Researcher: The target is the ribonuclease P protein component from Gammaproteobacteria: MSLAPNIQQTLNNVAFNSALSGRFTPQDRLLTEHEYSYVFADPIKSADSCYTVLARRSQRTGPRLGVIVSKKNVARATARNRLKRIVRESFRQHKINLPAFDVVVICKKNSARKINKKLFEQLQNHWKFLHNHAQ

The starting nanobody, numbered sequentially along its chain, is: DVQLVESGGGLVQPGGSLRLSCAASESTIRMYALAWYRQGPGEQRELVAVINYGGKAAYADSVKGRFTISRDNAKNMVYLLMSNLRPEDTAVYYCNRFGSGPWGQGTQVTVSS

Predicted starting complex, target first:
């Protein structure tokens, strides 16, 4: 019999998340090829129809994000910018609940075909995966 | 999961102070935002304080200004300094990563004359 709150209930505690999440700043980003290569060398992986999420234990203070949306997968620049914005906003909202991974989110071709609500829902499942697999 | 063991509870008079400690044994706490929760008699468990990776904290309104959460990543410790304690602070206090269970045994704090 479990008395512990489930992960979904805690992830939805808006008041504490808002007070602690803050803005998405350059310190929250993976900025260099070296930082991306670090993740690619030994990641854990979560994937679905819209995203491949790769993560590796960060050597810095908290979780950080890199987003890849290739022109090959998503031809229109406005669509690529939309997808990047959605991933960054989802990360910002969930950052306090994430373990301190360096995270690379690769947007697949199918992500451009989905409405915002579905994309946020799929990203939340990936953040839950990372939360559950930090150990 | 991170294994966290709470200690430092006890019996204290109203207006008194107490420092709770939480030790991690298996994993480094630097991977997580950390939190203290409490569960009073007949009540549901409630979030009391959270501290993020960089040391920024947030508190439940009922304890704001009286409680201070802190962390020591080098020692793998989380603390809750409780001041100006009131009878309604009586509860079992639990430490865990923010947003997670399962729960340990907790540490009992009783505020009574």

Modeller: Every structure here is predicted, and every outcome is computed from the modelled interface rather than measured.

Researcher: What does V50T+F98P do? Binder V50 in CDR2 rests on target F16 and L20, and binder F98 in CDR3 on target T10, I96 and N97.

Modeller: The pair is predicted to be harmful, so the starting design remains the template, the design that mutations are made on. No reliable pose emerges. Threonine may be too polar for that hydrophobic patch, or proline may distort CDR3 while removing an aromatic contact.

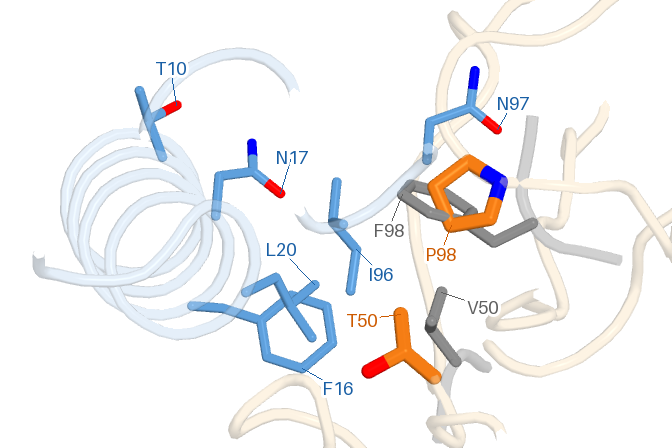
V50T+F98P near target F16, L20, I96 and N97, with old side chains gray, new ones orange and target residues blue. Dashes in these pictures mark polar contacts in a single prediction; the text counts only contacts that most of the models share.

Researcher: And Y32L? This CDR1 tyrosine lies against target P99 and A134.

Modeller: The predicted effect is strongly negative, and the mutation is dropped. The binder has no dependable placement, perhaps because leucine lacks the flat ring that fits well against proline.

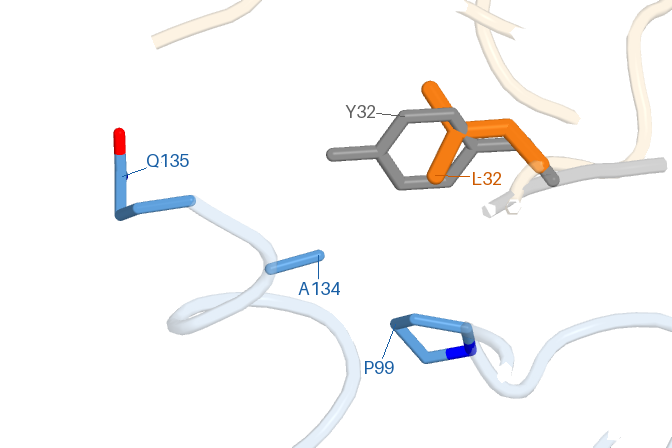
Y32L beside target P99, A134 and Q135.

Researcher: What about Y59E, where the CDR2 tyrosine only grazes target F16?

Modeller: It is predicted to be harmless but offers no gain, so the template stays. Glutamate grazes the same residue, suggesting that little depends on this side chain.

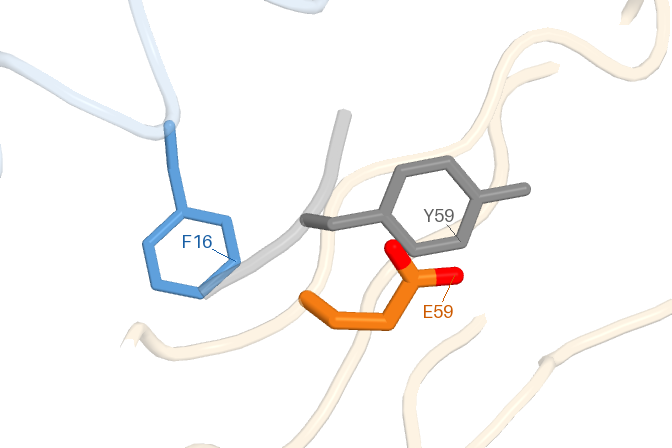
Y59E beside target F16.

Researcher: In G54T+R97S, the CDR2 glycine brushes target T61. The CDR3 arginine leans on target H131 and hydrogen-bonds to its side chain and backbone. What happens?

Modeller: This variant is predicted to be very harmful and is discarded. It has no convincing pose. Branched threonine could strain the loop, or serine could be too small to replace arginine, but the two effects cannot be separated.

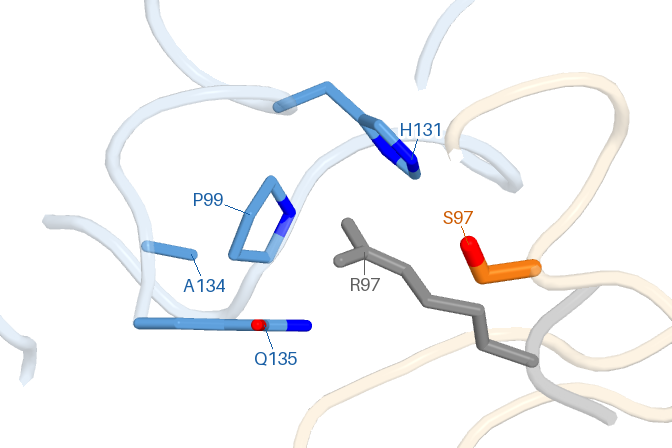
R97S near target H131, A134 and Q135.

Researcher: Suppose that arginine, with its bonds to target H131, changes alone, as R97Y?

Modeller: The predicted effect is neutral, and the template keeps arginine. Tyrosine gives up those contacts and merely skims target Q135, so the arginine's hydrogen bonds appear dispensable.

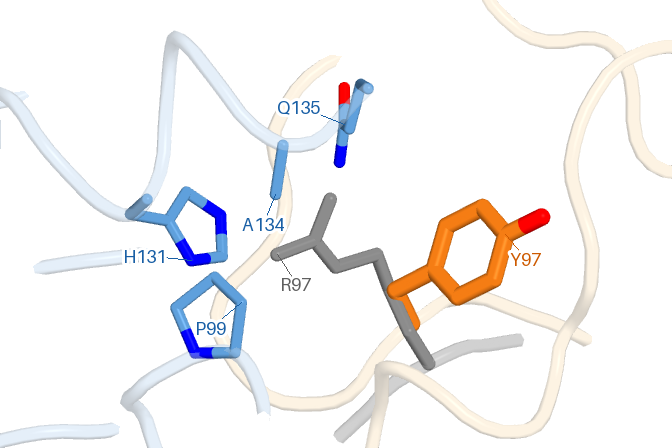
R97Y near target H131 and Q135.

Researcher: How does Y53F+G99T fare? Binder Y53 in CDR2 contacts target G62, P63 and A100 and hydrogen-bonds to the target backbone at K95, I96 and L98. Binder G99 in CDR3 lightly touches target I7, T10 and H131.

Modeller: It is predicted to be severely harmful, leaving the template as it is. No trustworthy pose remains. Phenylalanine lacks the hydroxyl that can bond to the target backbone, a plausible cause, though the threonine may also disturb CDR3.

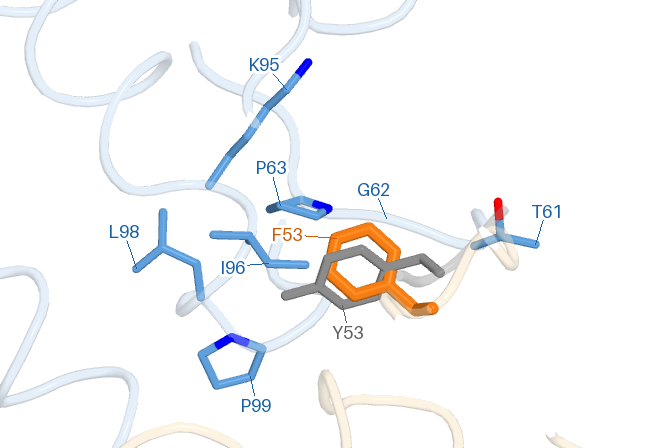
Y53F among target G62, P63, K95, I96 and L98.

Researcher: Y53H+A58V changes the same backbone-bonding tyrosine, along with a CDR2 alanine that sits on target F16 and L20. What follows?

Modeller: The predicted effect is positive, and this becomes the template. Histidine fits against target G62, P63 and I96 and keeps the backbone bond to target L98. Valine covers target A19 as well as F16 and L20, while binder R97 loses its bond to the target H131 backbone. Valine may fill the hydrophobic patch better while histidine preserves a polar ring, but neither can be credited alone.

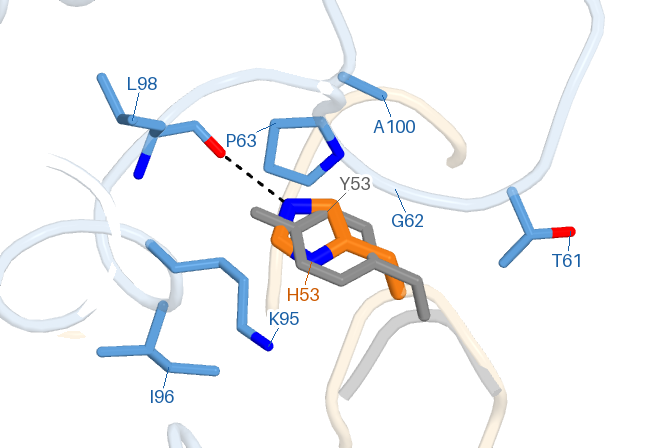
Y53H among target G62, P63, I96 and L98.

Researcher: What of R30L+A33W in CDR1? The arginine bonds to the backbone of target S58, close to the like-charged target R57, and the alanine meets target I96.

Modeller: Together they are predicted to be very harmful, and neither is kept. The binder cannot be placed reliably. Any relief of charge repulsion is probably outweighed by the lost hydrogen bond or by tryptophan crowding a small space.

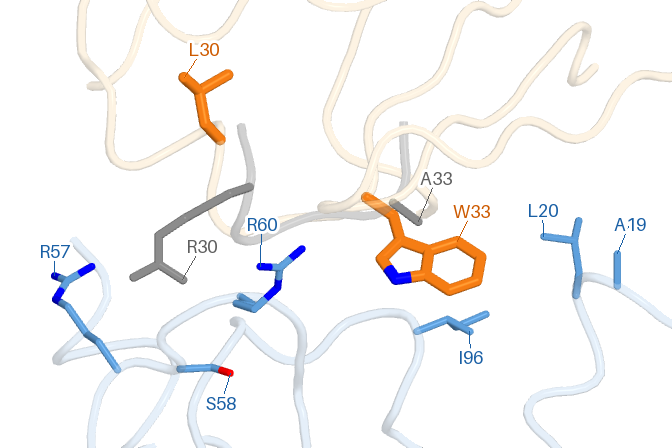
R30L+A33W near target R57, S58 and I96.

Researcher: And H53L+G54Y? The histidine touches target G62, P63 and I96 and bonds to target L98, while the glycine just reaches target T61.

Modeller: The predicted effect is strongly negative, so the template stands. There is no credible pose. Leucine, like phenylalanine earlier, has no side-chain group for hydrogen bonding, although a bulky tyrosine in place of glycine could also be responsible.

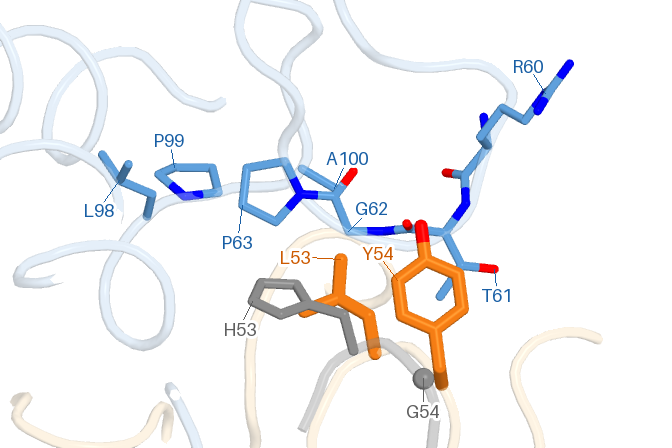
H53L+G54Y laid onto the template's pose, near target T61, G62, P63 and L98.

Researcher: Y32F+G54S alters the ring on target P99 and A134 and the glycine next to target T61. How does it compare?

Modeller: It is predicted to be harmless, though it is not adopted. Both new residues keep the old contacts. Given the leucine result, the ring seems to matter more than the hydroxyl at binder position 32, and position 54 apparently accepts a small side chain.

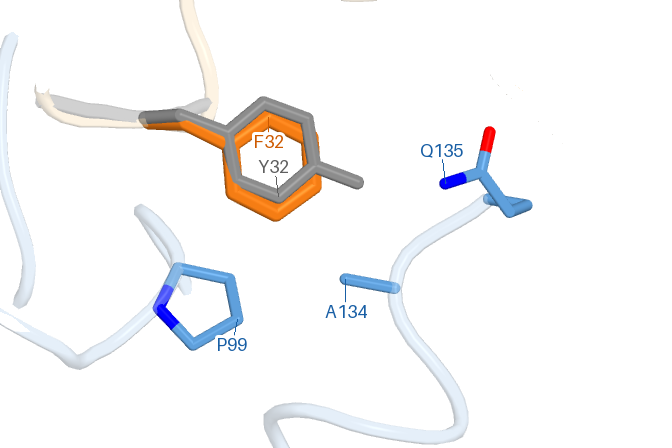
Y32F beside target P99 and A134.

Researcher: What does T28I do in CDR1, where the threonine has only a glancing contact with target R57?

Modeller: This mutation is predicted to be helpful and joins the template. Isoleucine makes no lasting contact itself. However, binder E26 gains a salt bridge to target R57, binder R30 settles against that same arginine, and binder Y32 bonds to the target H131 backbone. The benefit is probably indirect, through a change in how CDR1 sits.

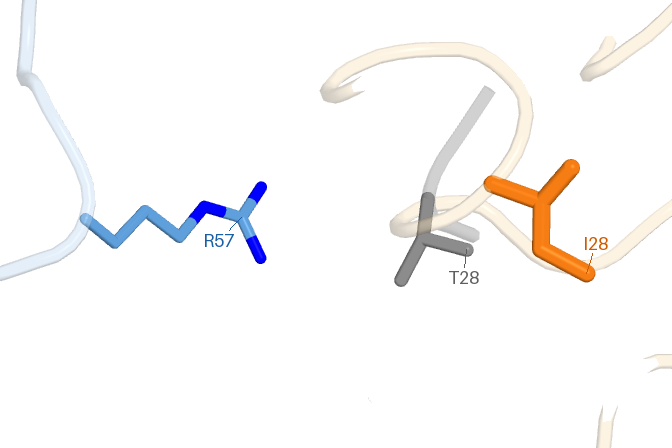
T28I near target R57.

Researcher: And Y59V+G99N? In this template the tyrosine skims target F16, and the glycine skims target N97.

Modeller: The predicted effect is positive, and both are carried forward. Asparagine nestles against target N13 and N97 and hydrogen-bonds to both, while binder F98 loses its packing with target N97. Valine still hardly meets target F16. The pairing of amide groups is the likelier explanation, although no variant isolates it.

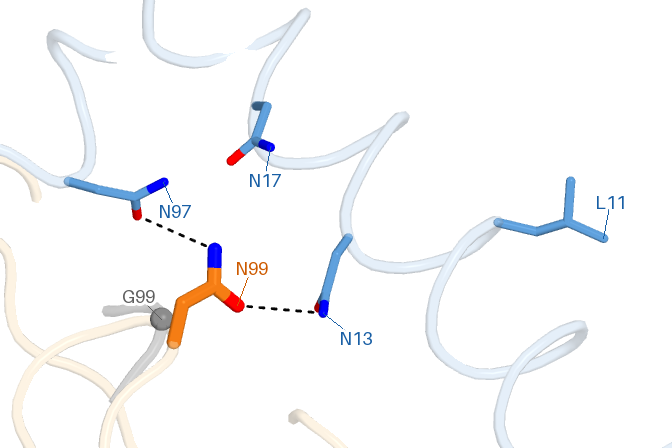
G99N near target N13, N17 and N97.

Researcher: How does Y32L behave on this template? The tyrosine now lies on target P99, H131 and A134 and bonds to that histidine's backbone.

Modeller: Again it is predicted to be very harmful, so tyrosine stays. No reliable pose appears, suggesting that the gains elsewhere cannot make up for the aromatic ring.

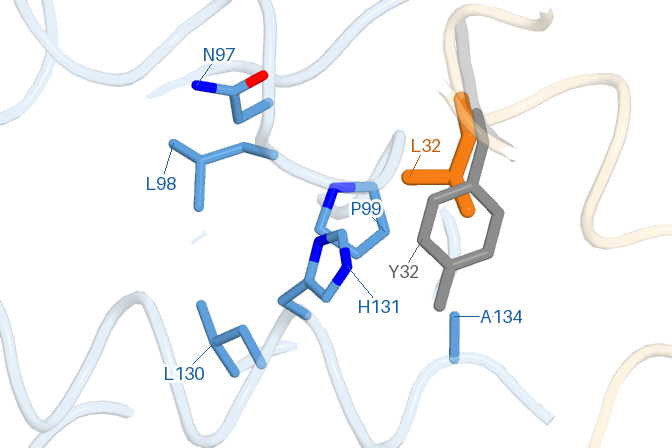
Y32L laid onto the template's pose, near target P99, H131 and A134.

Researcher: What about N52Y+K56E in CDR2? The asparagine brushes target L20 and I96, while the lysine lies along target L20 and bonds to the backbone of target A19.

Modeller: A large negative effect is predicted, and the pair is set aside. Tyrosine presses against target L20 and I96, but glutamate holds no steady contact, the pose shifts, and binder N99 loses its bond to target N13. Glutamate cannot donate lysine's hydrogen bond, and the tyrosine's bulk may displace the binder.

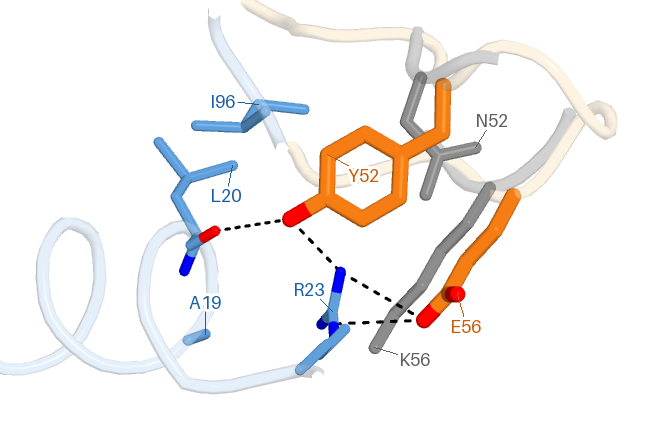
N52Y+K56E near target A19, L20, R23 and I96.

Researcher: And A57D, at a CDR2 alanine in faint contact with target L20?

Modeller: The predicted effect is neutral, and the template is unchanged. Aspartate makes the same faint contact, so its charge probably stays exposed to solvent.

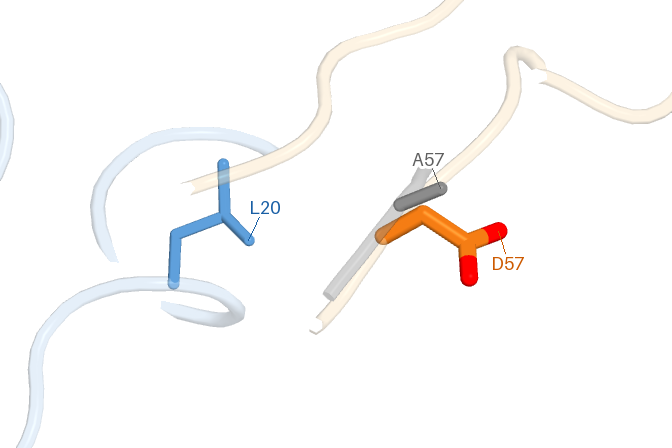
A57D beside target L20.

Researcher: What happens with M31F? This CDR1 methionine sits among target R57, P99, A100, F101 and A134, with a backbone-to-backbone hydrogen bond to target A100.

Modeller: It is predicted to be very harmful and is not kept. Phenylalanine retains those contacts, and the binder even gains others with target I96 and Q135. But binder E26 loses its salt bridge to target R57, and binder R30 loses its bond to target S58 while moving away from the like charge. The rigid ring may push that part of CDR1 aside, though the contacts do not fully explain so large a drop.

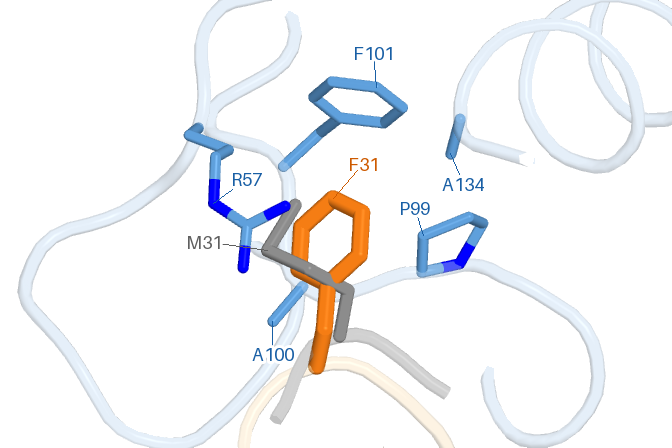
M31F among target R57, P99, A100, F101 and A134.

Researcher: Which design comes out best overall?

Modeller: The template carrying T28I+Y53H+A58V+Y59V+G99N. Its predicted binding is far better than the starting design's, with moderate confidence in the modelled interface. Its sequence is: DVQLVESGGGLVQPGGSLRLSCAASESIIRMYALAWYRQGPGEQRELVAVINHGGKAVVADSVKGRFTISRDNAKNMVYLLMSNLRPEDTAVYYCNRFNSGPWGQGTQVTVSS

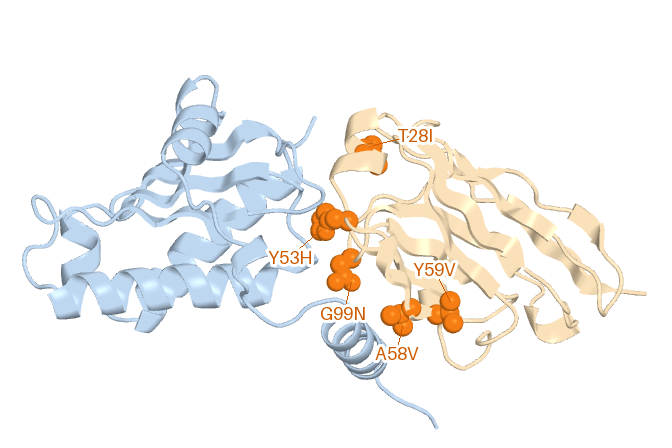
The whole final complex, with the target pale blue, the binder pale orange and the mutated side chains as orange spheres.

Researcher: So what does this target want from a binder?

Modeller: The predictions favor hydrophobic cover for the target helix bearing F16, A19 and L20, supplied by binder L47, V50 and V58, with binder K56 bonding to its backbone. Binder A33 and F98 meet target I96. Around target P99 and A134, they favor a flexible methionine at binder position 31 and an aromatic ring at 32, with isoleucine at 28 apparently helping binder E26 reach target R57.

They also favor a hydrogen-bonding ring at binder position 53, facing the target L98 backbone, and asparagine at binder position 99, facing target N13 and N97, though both lessons come from paired mutations. Binder positions 57 and 59 look tolerant, and 97 accepts tyrosine.

The clearest things to avoid in the binder are leucine at 32 and phenylalanine at 31. Less certainly, because each comes with another mutation, the predictions disfavor bulk at 33, 52 or 54, a nonpolar residue at 53, glutamate at 56 and proline at 98.